# Mutating a nanobody against a Burkholderia cupin protein

The target was a pirin-like C-terminal cupin domain-containing protein from Burkholderia multivorans.

Target sequence: MPIVPLPGGGRIGVIAGACRGRTGPVTCVGAADIWDIALPLRASMPLPADAGDRAAIAVVDGRVRINGKLDVHPMHLVVFARAGHDASIDALAPSTLVFLRVRSARPARNGAWTSGAENLR

Starting nanobody, numbered sequentially along the chain: DVQLVESGGGLVQPGGSLRLSCAASGFTFSSYFMGWFRQAPGKEREFIGSIPNNGSIMLYAVSEKGRFTISRDNSKNTLYLQMNSLRPEDTAVYYCAATTSNLDYGAQKYWGQGTLVTVSS

Co-folded model of the target and the binder:
Amino acid sequence: MPIVPLPGGGRIGVIAGACRGRTGPVTCVGAADIWDIALPLRASMPLPADAGDRAAIAVVDGRVRINGKLDVHPMHLVVFARAGHDASIDALAPSTLVFLRVRSARPARNGAWTSGAENLR
Amino acid sequence: DVQLVESGGGLVQPGGSLRLSCAASGFTFSSYFMGWFRQAPGKEREFIGSIPNNGSIMLYAVSEKGRFTISRDNSKNTLYLQMNSLRPEDTAVYYCAATTSNLDYGAQKYWGQGTLVTVSS
């Protein structure tokens, strides 16, 4: 499982999909990402989801604050709207998160088209 | 004068679906985090999930995400809970709740009076 360090502290383990050119060992049907994220106390990261994607974060352990307003405890799931959003995650304790994303098809990806299976709601 | 009025409860068979509504008045709905809770007879009140401000983020207790969906319509001052694949253990009084800033799940400012959902053959 590839490990990607985060600039603000912590790391991303790539279970499935890709992060910064590193590909996880689990193969998913469609364009999906599954990341195991470890954040130390006071670390922050941006939410890694584009408009149109279906994205969620599960808190396995610890406690995080999203967008300075929403505290999230273990065994809770945060689901993001597909309209896109600027979001940040701040660790209020050493935290373990699972990030899940299903990417939508995009006609404008460098003149290439990928799978359209995620284009519908 | 603040009011939260739940509706849509009733008797439903196992495996069925039900949509609850919560009509809000007396405050600026779009500035509040809205949430759903439930209480089965003889049990403590249980958090189901919440949806901040404009619905860009939804928070769920992990066990509920697969069957329940929270949404809101700020133009109608209404919160919704779509419940699918209902089970007898979902029988409870369902409450809607509101808070201005949710840094703690237990700090709800306003509560509705509840609507009863019964899941029985």

All structures and binding outcomes here were computed rather than measured.

## 1. Pro52 to Leu and Leu103 to Asp

Mutating the nanobody's Pro52 to Leu in CDR2 and Leu103 to Asp in CDR3 was expected to enhance affinity, making this variant the incumbent. Proline had made no steady contact, whereas Leu52 packed against target Leu70. Position 103 traded packing on target Arg65 and Lys69 for a hydrogen bond from its backbone to target Arg63, but brought a like charge near target Asp71. The new hydrophobic contact plausibly helped, though neither mutation was tested alone.

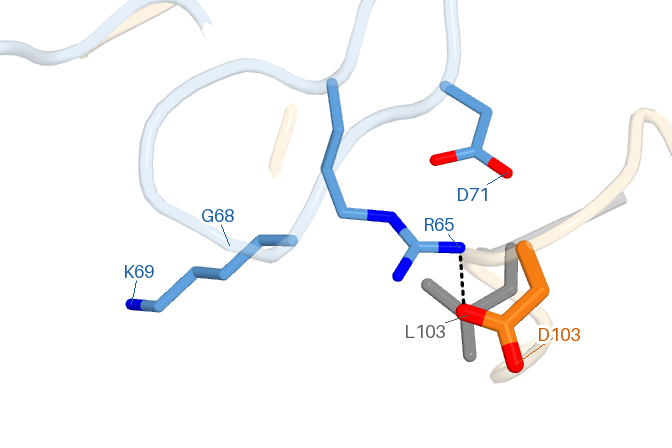
Leu103 to Asp, with the old side chain gray, the new one orange, and target Arg65, Lys69 and Asp71 blue. Here and below, any dashes link polar atoms that lie close in one sampled model; some don't hold up in repeat predictions, and the text doesn't count them.

## 2. Phe33 to Asn and Tyr105 to Ile

With Phe33 to Asn in CDR1 and Tyr105 to Ile in CDR3, the nanobody was predicted to bind better, and both mutations were kept. Neither residue at 33 steadily touched the target, and Ile105 lay against target His73 as tyrosine had. These contacts left the gain unexplained.

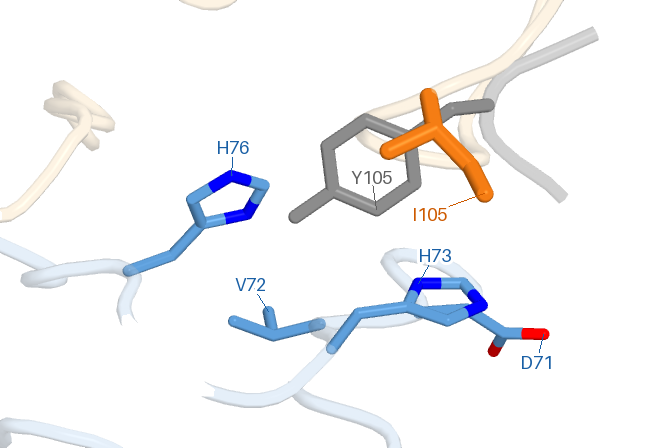
Tyr105 to Ile beside target His73 and His76.

## 3. Ile57 to Phe and Met58 to Val

Changing Ile57 to Phe and Met58 to Val in CDR2 was expected to reduce affinity sharply. Ile57 had packed against target Leu70 and Phe80, while Met58 had held target Val79 through packing and a backbone hydrogen bond. The variant adopted a different pose, with Phe57 on a patch including target Leu6, Ile12 and Ile37, and Val58 only grazing the surface.

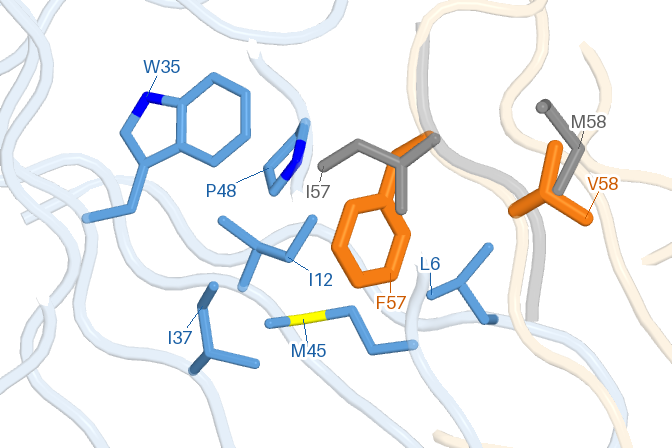
Ile57 to Phe and Met58 to Val near target Leu6, Ile12 and Ile37, with the old binder laid onto the new pose.

## 4. Ser56 to Ala and Leu59 to Phe

The variant carrying Ser56 to Ala and Leu59 to Phe, both in CDR2, was predicted to bind far worse. Yet Ala56 kept the backbone hydrogen bond with target Ala81, and Phe59 still met target Leu70, Val72 and Val78. CDR3 even gained contacts with target His73 and His76, so the contacts did not account for the loss.

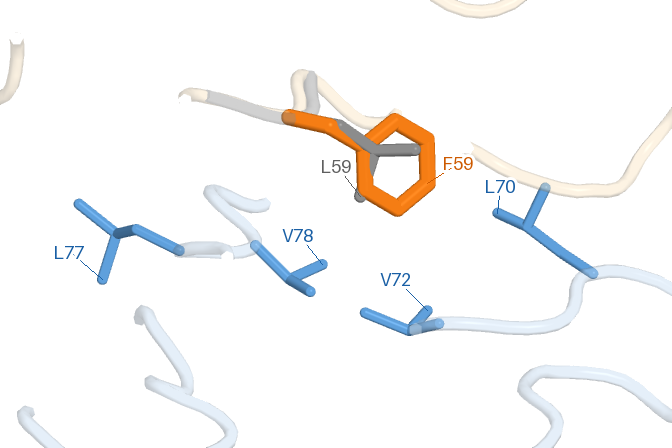
Leu59 to Phe among target Leu70, Val72 and Val78.

## 5. Leu59 to Asp and Asp104 to Thr

Much worse binding was predicted for Leu59 to Asp with Asp104 to Thr, and no reliable pose emerged. In the incumbent, Asp104 of CDR3 had hydrogen-bonded with target Asp71, His73 and His76. Those bonds may have suffered, and burying a charge in Leu59's hydrophobic site was probably costly.

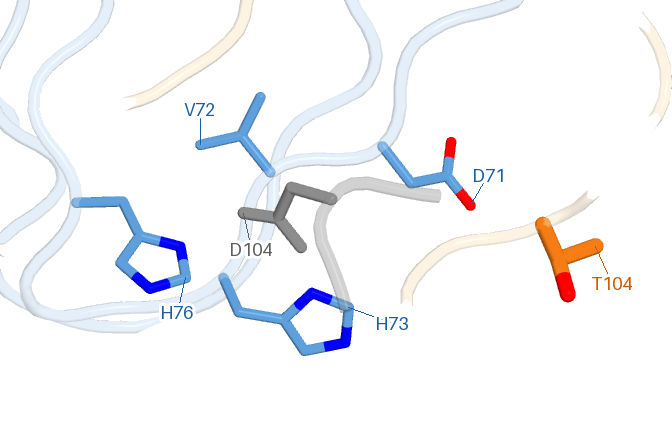
Asp104 to Thr near target Asp71, His73 and His76, with the variant laid onto the earlier pose.

## 6. Ile57 to Phe and Ile105 to Thr

Pairing Ile57 to Phe with Ile105 to Thr was expected to reduce affinity. The pose changed, Phe57 again left target Leu70 and Phe80 for the patch around target Ile12, and position 105 lost its hold on target His73. The recurrence suggested that the ring fitted the original site poorly.

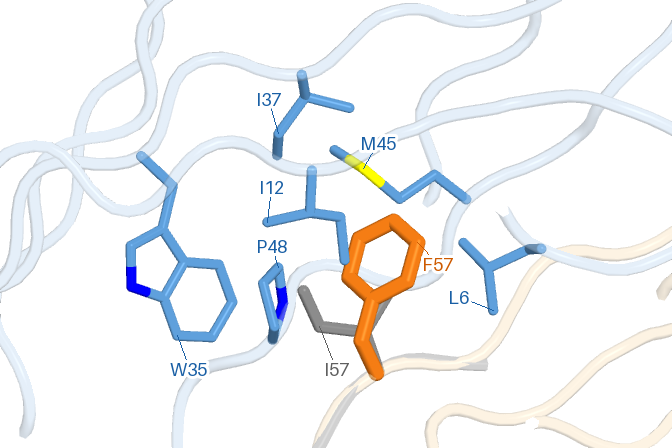
Ile57 to Phe near target Leu6, Ile12 and Ile37, with the old binder superimposed on the new pose.

## 7. Asp103 to His and Ile105 to Asn

Asp103 to His with Ile105 to Asn left predicted affinity about the same, so the incumbent stayed. Its Asp103 formed a salt bridge with target Arg63 but sat near the like charge of target Asp71. His103 instead packed against and hydrogen-bonded to that aspartate, while Asn105 only brushed target His73. Gains and losses may have cancelled.

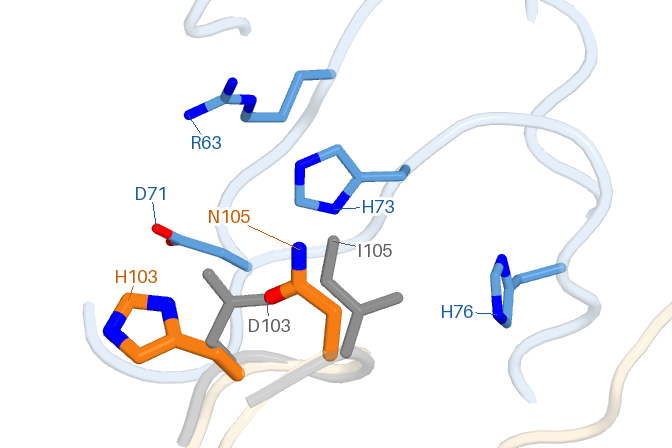
Asp103 to His and Ile105 to Asn with target Arg63, Asp71 and His73.

## 8. Leu52 to Val and Leu59 to Phe

The nanobody was predicted to bind worse with Leu52 to Val and Leu59 to Phe. The shorter Val52 scarcely reached target Leu70, while Phe59 retained leucine's partners. Either thinner packing at 52 or an awkward ring at 59 could have been responsible.

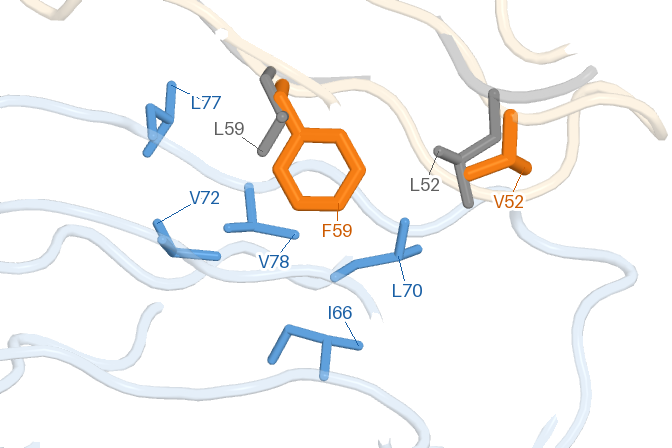
Leu52 to Val and Leu59 to Phe around target Leu70, Val72 and Val78.

## 9. Ile57 to Glu and Met58 to Ile

Together, Ile57 to Glu and Met58 to Ile were expected to reduce affinity greatly. The variant could not be placed with confidence. Glutamate was probably a poor match for the nonpolar target Leu70 and Phe80, although its effect could not be separated from that of Ile58.

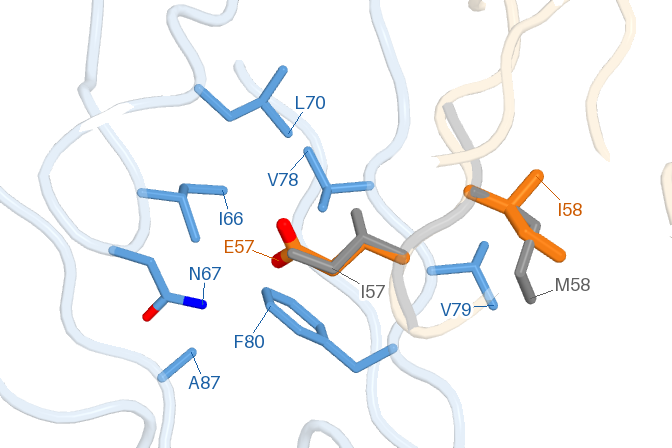
Ile57 to Glu and Met58 to Ile near target Leu70, Val79 and Phe80, with the variant laid onto the earlier pose.

## 10. Leu59 to Arg

On its own, Leu59 to Arg made predicted binding far worse. The pose shifted, and packing on target Leu70, Val72 and Val78 gave way to contact with target His76 and a hydrogen bond to the backbone of target Asp71. These apparently could not replace leucine's hydrophobic fit.

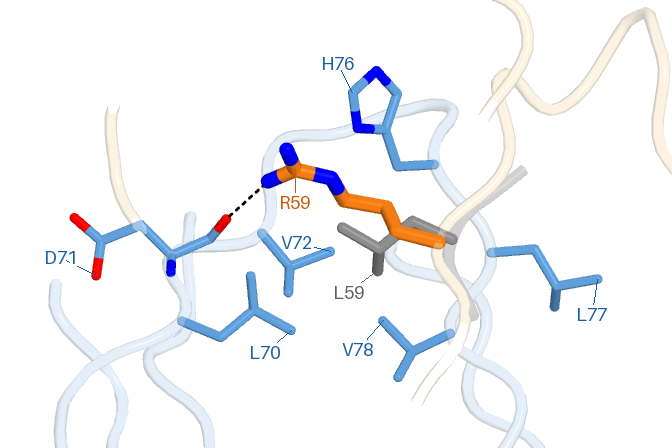
Leu59 to Arg with target Leu70, Asp71, Val72 and His76.

## 11. Leu59 to Asp and Asp104 to Tyr

A large drop in affinity was expected from Leu59 to Asp with Asp104 to Tyr. No dependable pose was found. Tyrosine may have crowded the hydrogen bonds at 104, but the feature shared with variants 5 and 10 was a charge at 59.

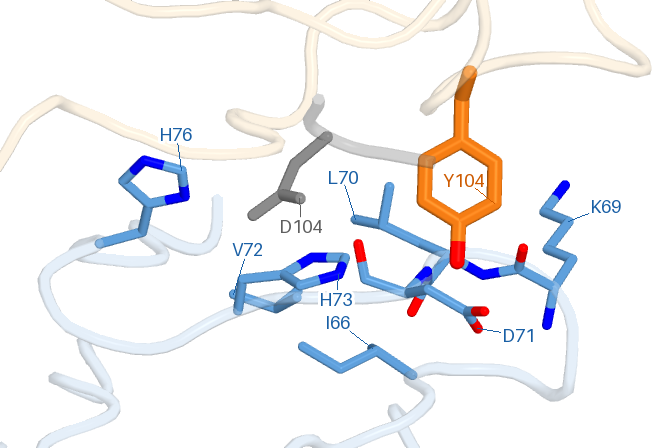
Asp104 to Tyr near target Asp71, His73 and His76, with the variant superimposed on the earlier pose.

## 12. Met58 to Thr and Asp103 to Pro

With Met58 to Thr and Asp103 to Pro, the variant was predicted to bind about as well as the incumbent and was not adopted. Thr58 lost the packing on target Val79 but kept the backbone hydrogen bond, perhaps the more important contact. Pro103 exchanged the salt bridge for packing on target Leu70, and nanobody Asn102 gained a hydrogen bond to the backbone of target Asp71.

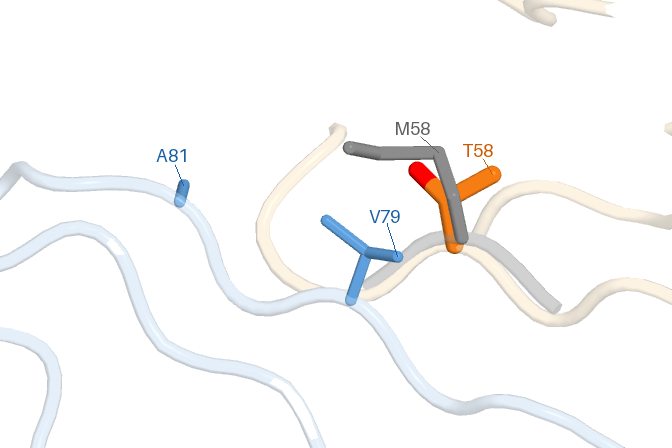
Met58 to Thr beside target Val79 and Ala81.

## 13. Ile57 to Trp and Ile105 to Tyr

Mutating Ile57 to Trp and Ile105 to Tyr was expected to reduce affinity steeply, and the pose became uncertain. Tyr105 had been accommodated against target His73 earlier, so tryptophan's bulk beside target Leu70 and Phe80 was the likelier cause.

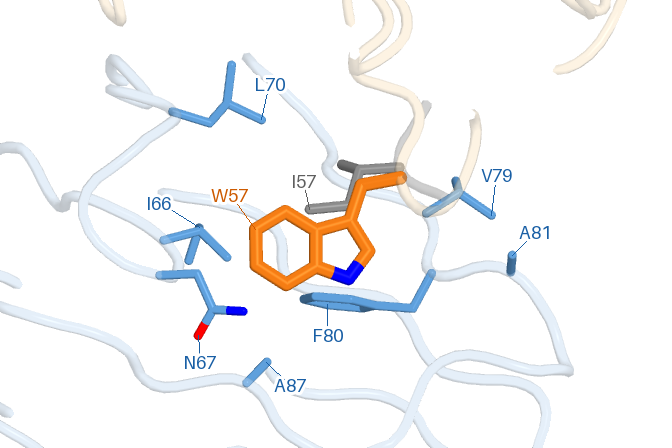
Ile57 to Trp with target Leu70 and Phe80.

## 14. Ile57 to Glu and Met58 to Tyr

The variant combining Ile57 to Glu and Met58 to Tyr was predicted to bind much worse. Without a trustworthy pose, its contacts could not be read. As in variant 9, a charge facing target Leu70 and Phe80 was a plausible cause.

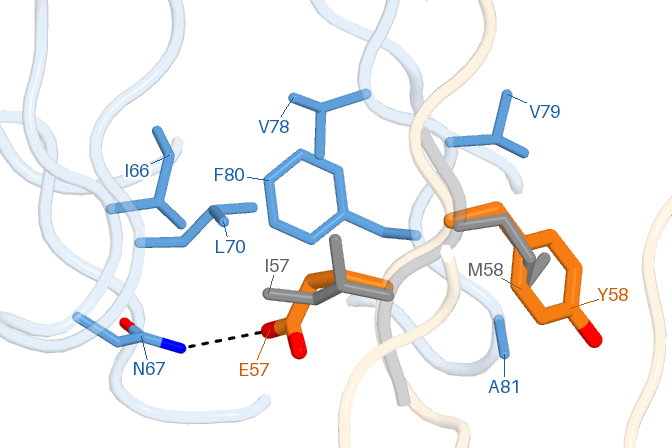
Ile57 to Glu and Met58 to Tyr with target Leu70, Val79 and Phe80.

## 15. Ser56 to Gly and Asp103 to Gly

Worse binding was predicted for Ser56 to Gly with Asp103 to Gly. Gly56 preserved the backbone bond with target Ala81, while Gly103 lost the salt bridge and merely skimmed target Lys69 and Leu70. The glycines may also have made the loops costlier to order on binding.

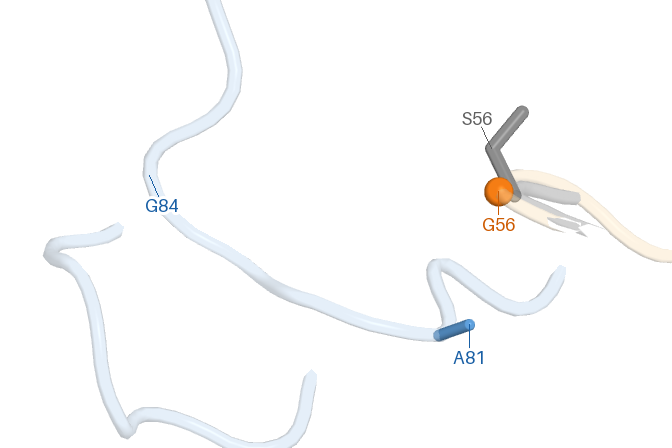
Ser56 to Gly near target Ala81 and Gly84.

## 16. Asp104 to Ser

The single mutation Asp104 to Ser was expected to enhance affinity, and this variant became the incumbent. Serine kept the hydrogen bonds to target His76 and to the backbones of target Asp71 and His73, along with packing on target Val72. It added packing on target His76, while nanobody Asp103 took over the bond to the target's His73 side chain. A smaller, neutral residue may have fitted more closely and eased repulsion near target Asp71.

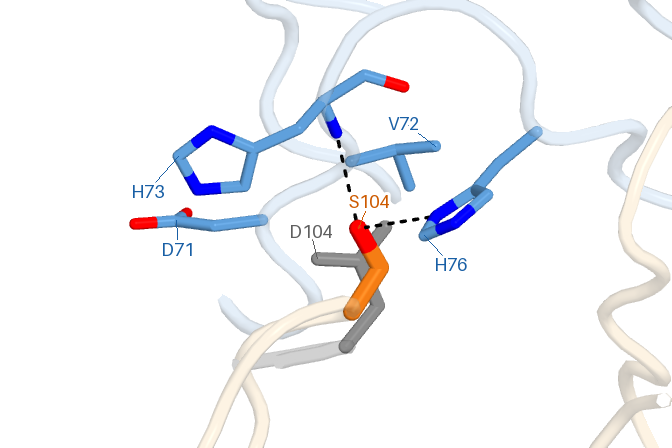
Asp104 to Ser among target Asp71, Val72, His73 and His76.

## 17. Ile57 to Asn and Ile105 to Leu

Against the new incumbent, Ile57 to Asn with Ile105 to Leu was predicted to bind far worse. The pose shifted, neither new residue held a steady contact, and Ser104 slipped off target Val72. Polar asparagine probably could not replace isoleucine against target Leu70 and Phe80.

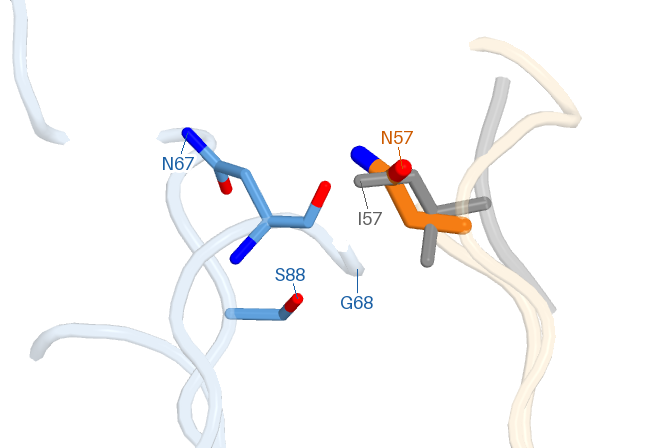
Ile57 to Asn near target Asn67, Gly68 and Ser88, with the old binder laid onto the new pose.

## What the predictions favored

Variant 16 was the best overall and was predicted to bind far better than the start, in a confidently modelled pose. It carried Phe33 to Asn, Pro52 to Leu, Leu103 to Asp, Asp104 to Ser and Tyr105 to Ile.

Final sequence: DVQLVESGGGLVQPGGSLRLSCAASGFTFSSYNMGWFRQAPGKEREFIGSILNNGSIMLYAVSEKGRFTISRDNSKNTLYLQMNSLRPEDTAVYYCAATTSNDSIGAQKYWGQGTLVTVSS

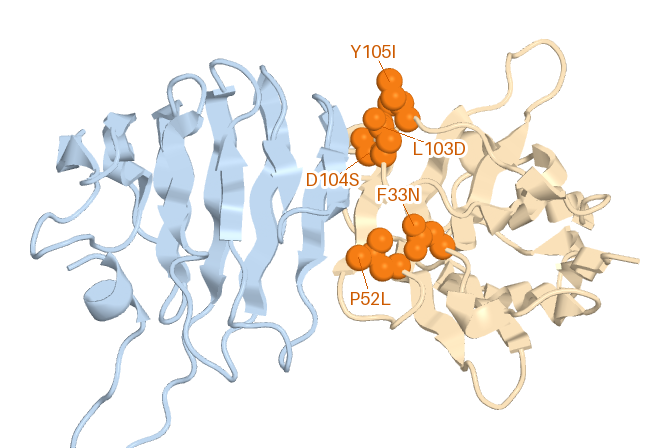
The final complex, with the target pale blue, the nanobody pale orange and the mutated side chains as orange spheres.

The predictions favored a binder that paired with the target's backbone and covered the adjoining hydrophobic surface. Nanobody Ser56, Met58, Tyr60 and Val62 made backbone hydrogen bonds with target Ala81, Val79, Leu77 and Met75, respectively. Medium-sized aliphatic side chains at 52, 57 and 59 gathered around target Leu70, with Ile57 also reaching target Phe80, and Leu59 target Val72 and Val78.

In CDR3, Asn102 and Ser104 paired with the backbone of target Asp71, and small, neutral serine was preferred to aspartate beside target His73 and His76. Positions 58, 103 and 105 appeared more tolerant. The clearest things to avoid were charges or aromatic rings at 57 and 59: every variant that replaced Ile57 or Leu59 was predicted to bind worse, although only Leu59 to Arg was tested alone.